# Redesigning a nanobody against a RidA family protein

The nanobody covers parts of two helices and their adjoining loops on a RidA family protein from Pseudomonadota. This surface mixes small nonpolar side chains, exposed backbone and charged residues.

Target sequence: MNNEEIVRSGTTARWSDTVAWNGLLFLCEVPEKLDADIAAQAREMLGMLAKRLADNDSSPERLLSVTIYLPQAQDLARFNEIWEAWLPASCAPVRACIHAALTNPLMRVEIQAMAARRHSAH

Starting nanobody: QVQLQESGGGLVQPGGSLRLSCAASGTLSSLYFLGWYRQAPGKERELVASIYPGDITFYAESVEGRFTISRDNVKNTLYLQMNSLKPEDTAMYYCRDSATESWGQGTQVTVSS

This is the structural model for those sequences.
């Protein structure tokens, strides 16, 4: 694998779903069912994150850094319960969790993540 | 308050197989991950296999291709099939249901050369 090559997936004029470079994976996930409560939105988003990590030779244990955008302050405790249950033990990434408006007002959560990819032997 | 009980450990020769079971007193999570960890003497507990909703599985590099995690929702049981066992697989094995942060008591696997 050429570690200097930038590999992009799901690229549009405005974003890519993933970008990989030098063993690092960059991605964002948002929920799709926006009429749902914070618990359902968070679980959906984290499920999408797990799948994206699996598809890109990574894992939840390999998360390095996350920024969590959580527009509603009252959602923090419930989100934290779901987040902690989703993570493997003793592998939490560095984390910022901030209250900020998102561009879709129905969206209760968004995550921006960086992860380490597994070394490819081939 | 889910309680977990591991079983299926034992003494096995290199190259052998074991199937570990993790029985739950309540329903195993379908919303979060289920996992198998192991701890060898003098080492930190490490995740060896996990299964997430949608049957998304992850394995430690040291066991990939040799171990298979699975679940049986009818029996409410998590499994770890361990093939081609090596002396370095010797450890106490624990299952975990992350929804309740429950750990089992562990089952010993010993692979003697």
């Amino acid at each position: 694998m050429n570690n200097e090559e930038i590999v992009r997936s799901g690229t549009t004029a405005r974003w890519s779903d993933t970008v990989a470079w030098n063993g690092l994976l960059f991605l964002c996930e948002v929920p799709e069912k926006l009429d749902a409560d914070i618990a359902a939105q968070a679980r959906e988003m984290l499920g999408m994150l797990a799948k994206r990590l699996a598809d890109n030779d990574s894992s939840p244990e390999r998360l390095l850094s996350v920024t969590i955008y959580l527009p509603q302050a009252q959602d923090l405790a419930r989100f934290n319960e779901i987040w902690e249950a989703w993570l493997p033990a003793s592998c939490a990434p560095v984390r910022a969790c901030i209250h900020a408006a998102l561009t879709n007002p129905l969206m209760r959560v968004e995550i921006q993540a960086m992860a380490a990819r597994r070394h490819s032997a081939h | 308050q889910v309680q977990l009980q591991e079983s299926g450990g034992g003494l096995v020769q290199p190259g052998g197989s074991l199937r570990l079971s993790c029985a739950a007193s309540g329903t195993l999570s379908s919303l979060y991950f289920l996992g198998w960890y192991r701890q060898a003497p003098g080492k930190e507990r490490e995740l060896v296999a996990s299964i997430y909703p949608g049957d998304i599985t992850f394995y430690a590099e040291s066991v990939e291709g040799r171990f298979t995690i699975s679940r049986d929702n009818v029996k409410n049981t998590l499994y770890l099939q361990m093939n081609s066992l090596k002396p370095e697989d010797t450890a106490m094995y624990y299952c975990r249901d992350s929804a309740t942060e429950s750990w089992g008591q562990g089952t010993q696997v010993t692979v003697s050369s």

All structures and binding outcomes here come from computation, not experiment. Numbering is sequential along each chain, with no antibody scheme. Substitutions are always in the binder, and each trial is made from, and compared with, the best design so far.

## Trial 1: L31R+S98R

L31 in CDR1 grazes target R43, and S98 in CDR3 rests on target A85. Predicted affinity decreases sharply, so the starting design stays. The model cannot place the variant reliably; added positive charge near target R43 may be responsible.

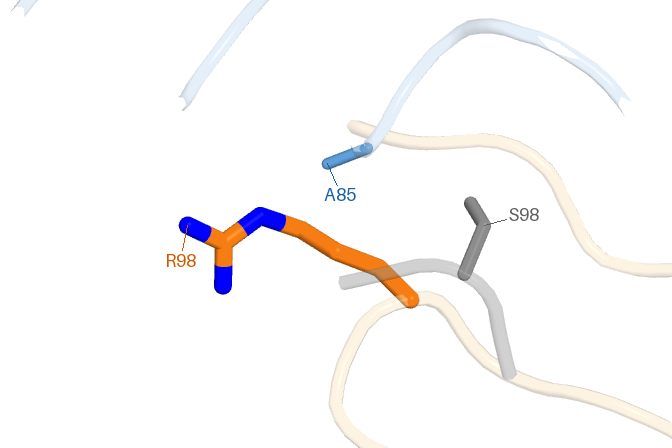
S98R beside target A85, with the old side chain gray, the new one orange and the target blue. Only one of the repeated predictions is pictured each time, with dashes for its possible hydrogen bonds; the discussion ignores those that don't recur across predictions.

## Trial 2: Y59D

Y59 in CDR2 hydrogen-bonds through its backbone to target R118. Aspartate is predicted to boost binding and is carried forward. It keeps that bond and adds a salt bridge to the same arginine, the likely source of the gain.

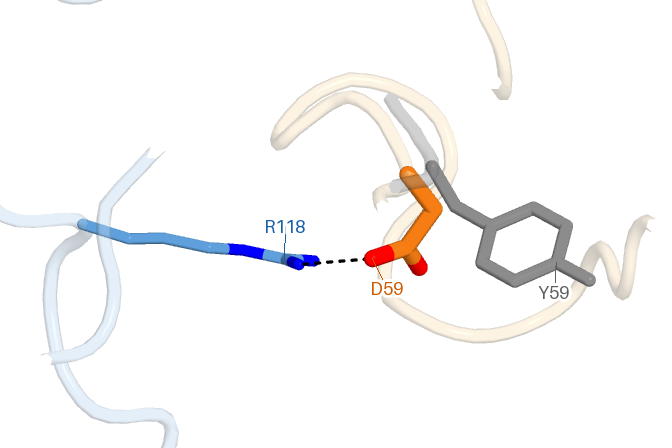
Y59D beside target R118.

## Trial 3: F58Q

F58 in CDR2 lies across target A50, L53, A54, S58, S59 and P60. With glutamine, the nanobody is far less likely to bind, by the model, and the substitution is dropped. No dependable pose emerges, suggesting that this largely nonpolar patch needs the phenyl ring.

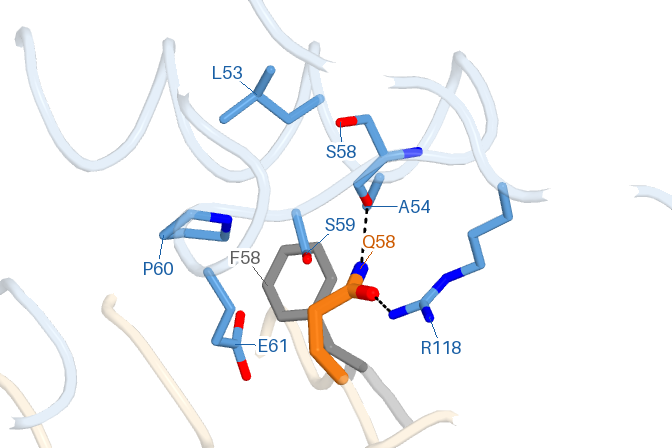
F58Q with target L53, A54, S58, S59, P60, E61 and R118.

## Trial 4: L31T+Y52R+I56L

L31 touches target R43. In CDR2, I56 contacts target A50 and K51, while Y52 sits against target A50, P60 and W86 and hydrogen-bonds to the W86 backbone. The combination is expected to hurt badly and is discarded. Its pose is uncertain; losing the well-connected tyrosine is a plausible cause, though it is not tested alone.

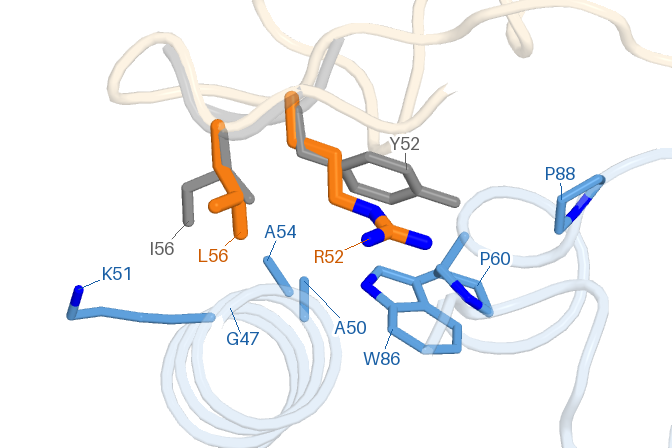
Y52R+I56L laid onto the earlier design's pose, near target A50, K51, P60 and W86.

## Trial 5: S98A

In the best design so far, S98 hydrogen-bonds to the backbone of target A85. Predicted affinity decreases steeply, so serine stays. Alanine touches target A85 without that bond, and binder F33 loses contact with target W86. These small changes only partly explain so large a drop.

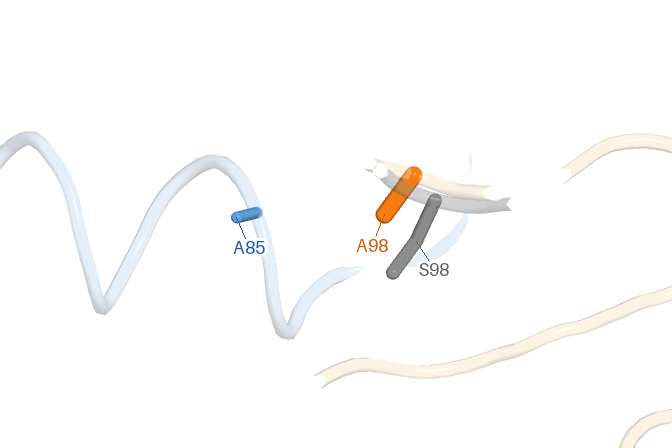
S98A beside target A85.

## Trial 6: Y32G+F33Q

In CDR1, Y32 hydrogen-bonds to target R43 and contacts target I82 and A85, while F33 rests on target W86, L87 and P88. The pair is predicted to boost binding greatly and is carried forward.

G32 only brushes target A85, but Q33 forms a backbone-to-backbone hydrogen bond with it and still touches target W86 and P88. Binder Y37 and R96 gain contact with target A89, although Y52 loses its hydrogen bond. Removing two rings may let CDR1 settle against the target backbone; neither substitution can be credited alone.

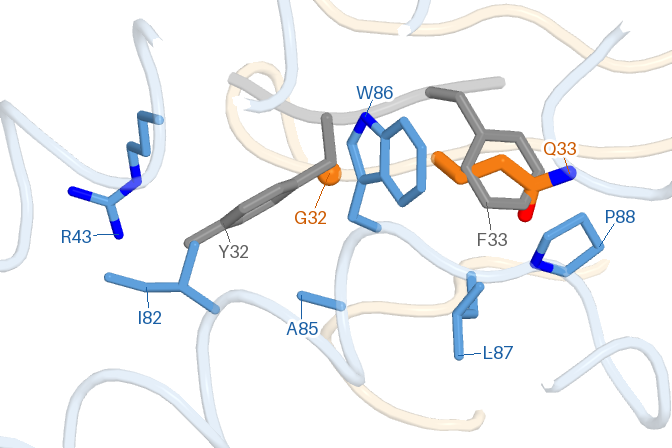
Y32G+F33Q with target R43, I82, A85, W86, L87 and P88.

## Trial 7: D59P+S98G+A99E

D59 now holds target R118 through its backbone only. S98 contacts target A85 and hydrogen-bonds to the target L87 backbone, and A99 in CDR3 grazes target A85. Predicted affinity increases, and all three substitutions are kept.

P59 preserves the backbone bond, G98 hardly touches the target, and E99 forms a salt bridge with target R43. Binder Y52 regains its hydrogen bond, and binder E101 no longer sits near the like-charged target E84. The new charge pair is an appealing explanation, but the three changes are not separated.

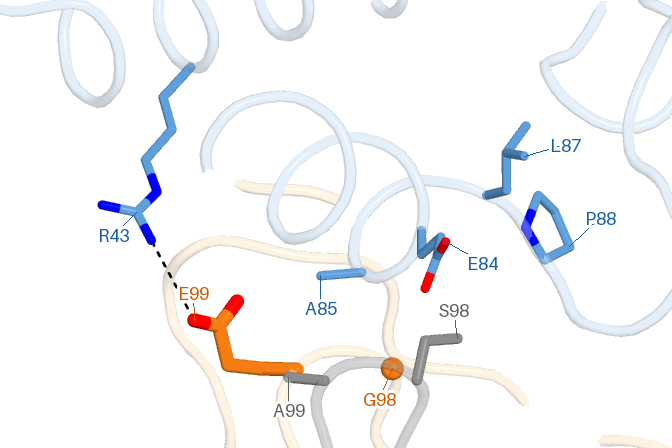
S98G+A99E with target R43, E84, A85, L87 and P88.

## Trial 8: Q33L+P59Y+G98F

Q33 and P59 make backbone hydrogen bonds to target A85 and R118, respectively, and G98 skims target A85. Together the replacements are predicted to diminish binding severely and are dropped. The model settles on no pose. A ring at position 98 may crowd the target, among other possibilities.

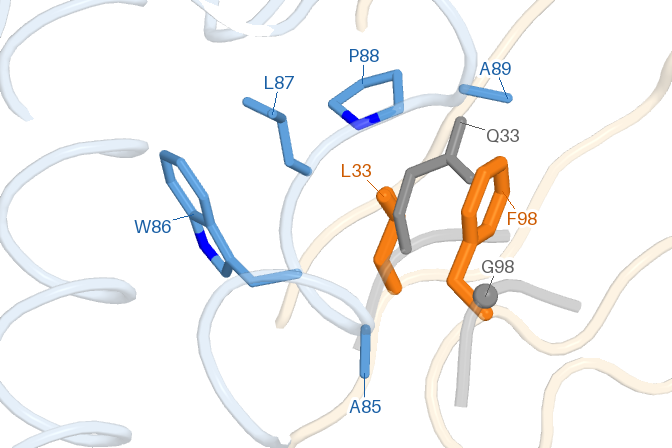
Q33L+G98F with target A85, W86, L87, P88 and A89.

## Trial 9: Q33E+F58I

Besides its backbone bond, Q33 contacts target W86 and P88; F58 covers target A50, L53, A54, S59 and P60. Predicted affinity decreases greatly, and neither substitution is kept.

E33 retains the backbone bond but loses target W86, and I58 reaches only target A54 and S59. Binder Y52's hydrogen bond and E99's salt bridge also disappear. A branched side chain probably covers this patch less well than a flat ring, though E33 may share the blame.

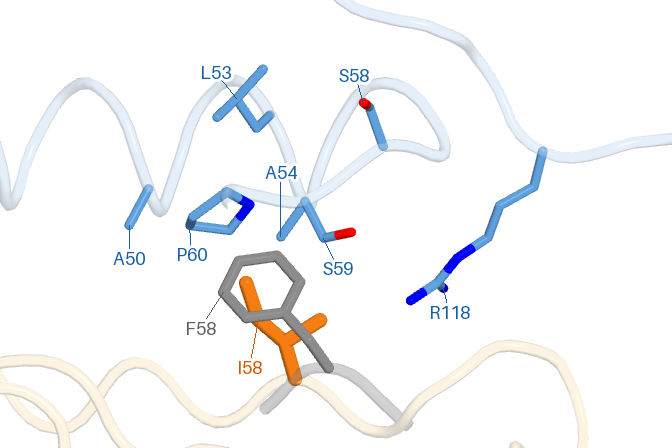
F58I with target A50, L53, A54, S58, S59, P60 and R118.

## Trial 10: F58Y+R96V

F58 occupies that same patch, while R96 in CDR3 hydrogen-bonds to the target L87 backbone and touches target A89. This pair is expected to hurt considerably and is set aside. No reliable complex is predicted. The added hydroxyl may fit poorly, or the loss of arginine's reach and hydrogen bonding may matter more.

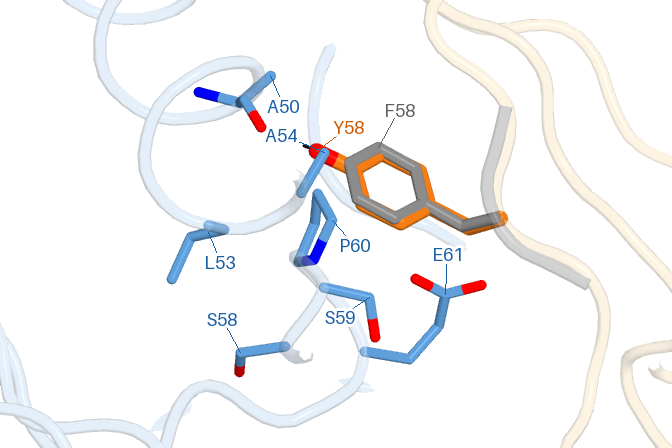
F58Y with target A50, L53, A54, S58, S59, P60 and E61.

## Trial 11: Y52L+E99L

Y52 contacts target P60 and W86 and bonds to the W86 backbone; E99 pairs with target R43. By the model, the variant is much less likely to bind, so both residues stay. L52 touches only target P60, and L99 barely reaches target R43. Leucine can make neither polar interaction, which likely explains the loss.

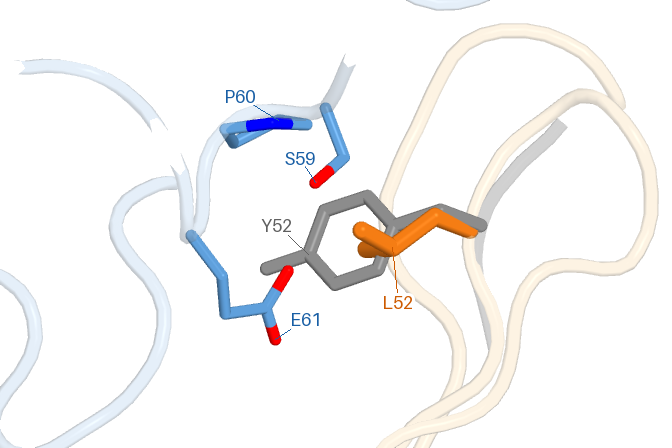
Y52L, with the old binder laid onto the new pose, near target S59, P60 and E61.

## Trial 12: G98S

G98 makes only glancing contact with target A85. Restoring serine is predicted to diminish binding, so glycine stays. S98 gains a hydrogen bond to the target A85 backbone, but binder R96 loses its hydrogen bond, E99 loses its salt bridge, and E101 approaches target E84. Glycine probably lets this version of CDR3 position its neighbors better.

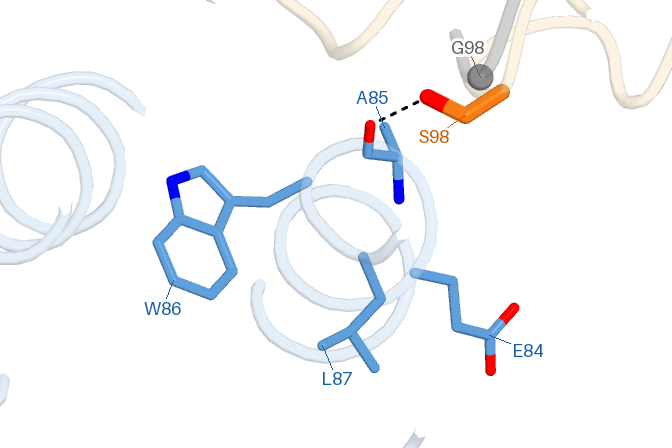
G98S with target E84, A85, W86 and L87.

## Trial 13: Y52E+R96G+G98S

Y52 and R96 hydrogen-bond to the backbone of target W86 and L87, respectively, and G98 lies by target A85. Predicted affinity decreases markedly, and the set is dropped. The binding mode is unresolved, perhaps because two side chains that grip the target backbone go at once.

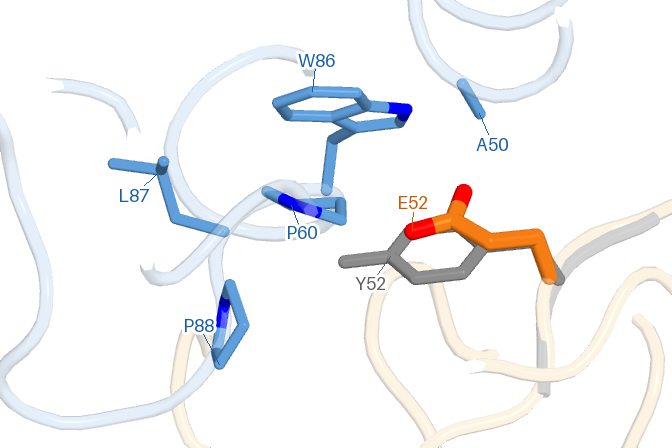
Y52E laid onto the earlier design's pose, near target A50, P60, W86, L87 and P88.

## Trial 14: G32D+Y52V

G32 brushes target A85, and Y52 spans target P60 and W86. The pair is expected to hurt substantially and is not kept. No trustworthy pose results. Valine lacks tyrosine's reach and hydroxyl, and aspartate may restrict CDR1.

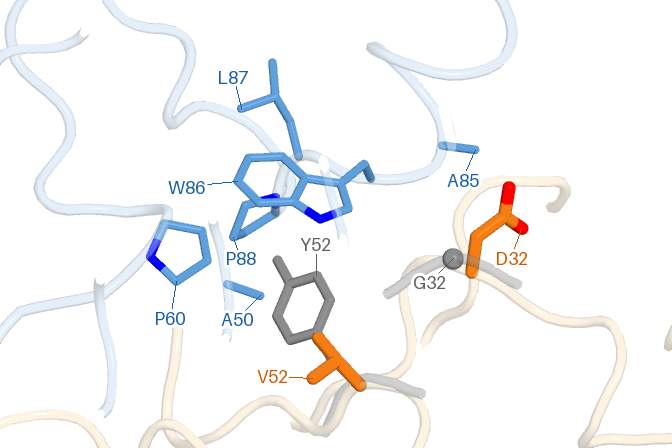
G32D+Y52V laid onto the earlier design's pose, near target P60, A85 and W86.

## Trial 15: Y52I+G98R

Y52 is bonded to target W86, while G98 just meets target A85. Binding becomes far less likely, by the model, and the best design so far stands. The placement is uncertain; either the missing tyrosine or the bulk at position 98 could be the cause.

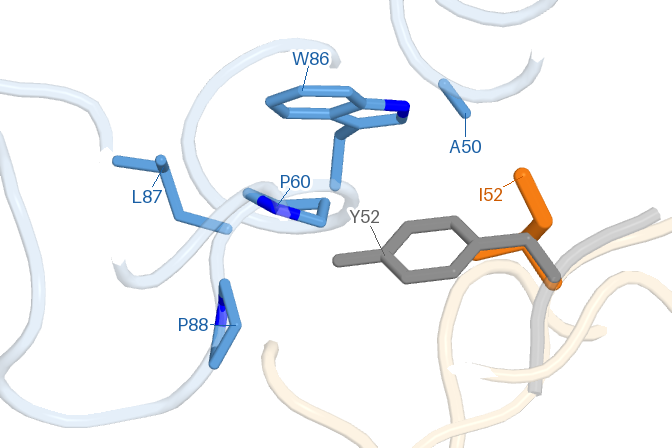
Y52I laid onto the earlier design's pose, near target A50, P60, W86, L87 and P88.

## Trial 16: Y52G+I56F+G98L

Y52 contacts target P60 and W86, I56 rests on target K51, and G98 grazes target A85. These substitutions are predicted to diminish binding heavily and are discarded. The model finds no convincing arrangement, and a ring at position 56 apparently cannot offset the other changes.

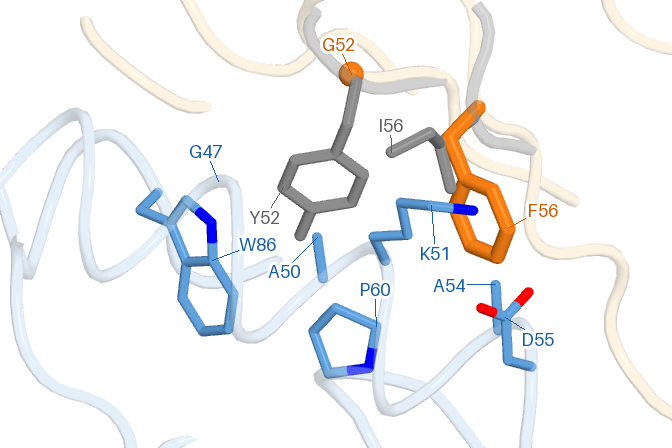
Y52G+I56F laid onto the earlier design's pose, near target A50, K51, P60 and W86.

## Trial 17: Q33W+Y52I+E99F

Q33, Y52 and E99 make polar contacts with target A85, W86 and R43, respectively. A large decrease in predicted affinity follows, and none of the replacements is kept. The pose is unreliable, plausibly because added hydrophobic surface cannot replace tyrosine's hydrogen bond and glutamate's charge.

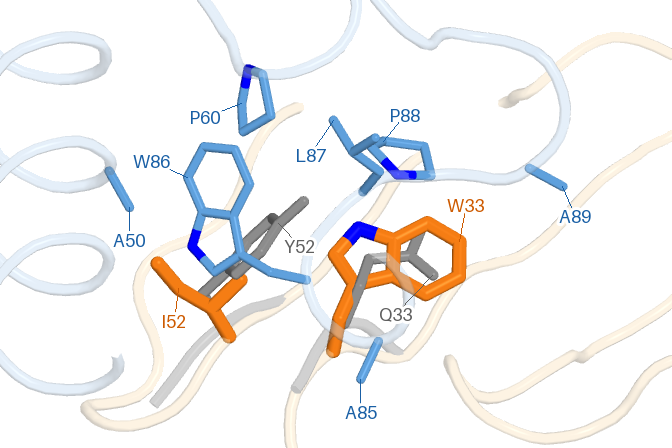
Q33W+Y52I laid onto the earlier design's pose, near target P60, A85, W86 and P88.

## Trial 18: L31W+I56H+G98S

L31 touches target R43, I56 touches target K51, and G98 skims target A85. Predicted affinity is essentially unchanged, so the best design so far remains.

W31 reaches target R43, I82 and A85, H56 keeps target K51, and S98 bonds to the target L87 backbone. Meanwhile, binder R96 loses its hydrogen bond and F58 loses target A50 and L53. Since G98S alone is unfavorable, the other two substitutions may be compensating.

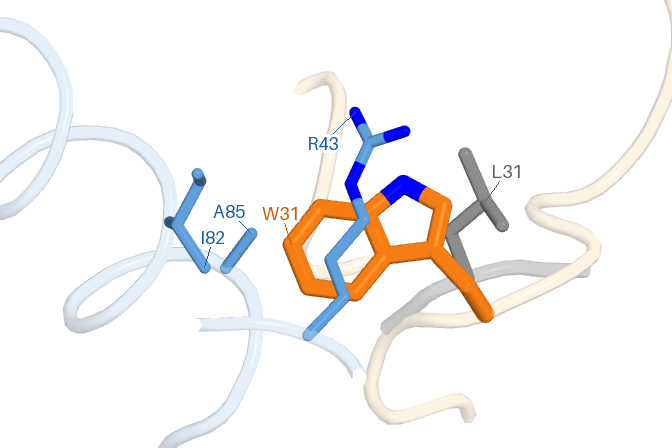
L31W with target R43, I82 and A85.

## Trial 19: I56K+E99V

I56 leans on target K51, and E99 pairs with target R43 while touching target A85. The change is expected to hurt greatly and is dropped. K56 has no stable target contact, V99 keeps only target A85, and binder R96's hydrogen bond goes. Repulsion from target K51 and the lost salt bridge probably both contribute.

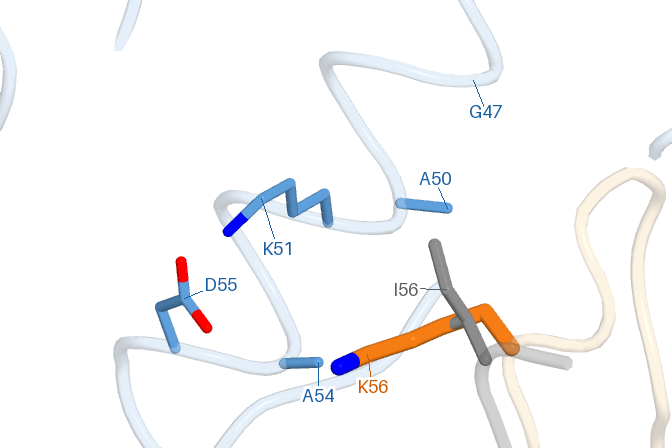
I56K with target G47, A50, K51, A54 and D55.

## What this target wants from a binder

The best design overall comes from trial 7 and differs from the start by Y32G+F33Q+Y59P+S98G+A99E. Its predicted binding is far stronger, and its interface is modelled with confidence.

Final nanobody: QVQLQESGGGLVQPGGSLRLSCAASGTLSSLGQLGWYRQAPGKERELVASIYPGDITFPAESVEGRFTISRDNVKNTLYLQMNSLKPEDTAMYYCRDGETESWGQGTQVTVSS

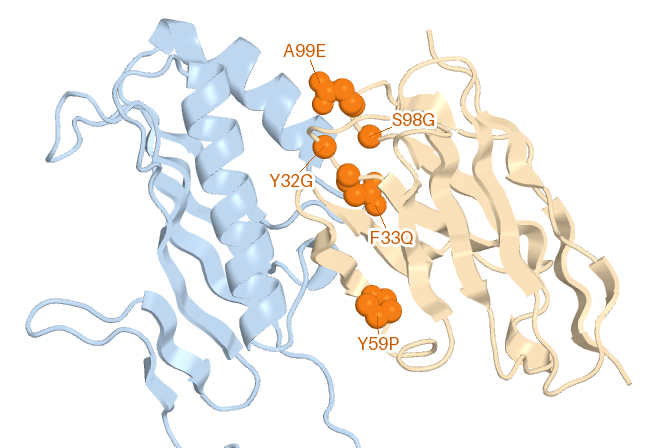
The final complex, with the target pale blue, the binder pale orange and side chains that differ from the start as orange spheres.

The predictions favor two aromatic anchors in CDR2: phenylalanine at 58, covering target A50, L53, A54, S59 and P60, and tyrosine at 52, contacting target P60 and bonding to the W86 backbone. Every variant replacing either fares far worse, though only F58Q is tested alone.

They also favor hydrogen bonds to the exposed target backbone, made by the binder's Q33 main chain to A85, R96 to L87 and framework Y37 to A89. Glycines at binder positions 32 and 98 seem to leave room for this fit. Acidic residues suit the target's arginines, with binder E99 meeting R43 and framework E64 meeting R118, while position 59 can hold target R118 through its backbone alone.

Binder positions 31 and 56 show some tolerance, accepting tryptophan and histidine in combination. The predictions argue against positive charge facing target R43 or K51, bulk at binder position 98, and trading the polar contacts at 52, 96 and 99 for purely hydrophobic side chains.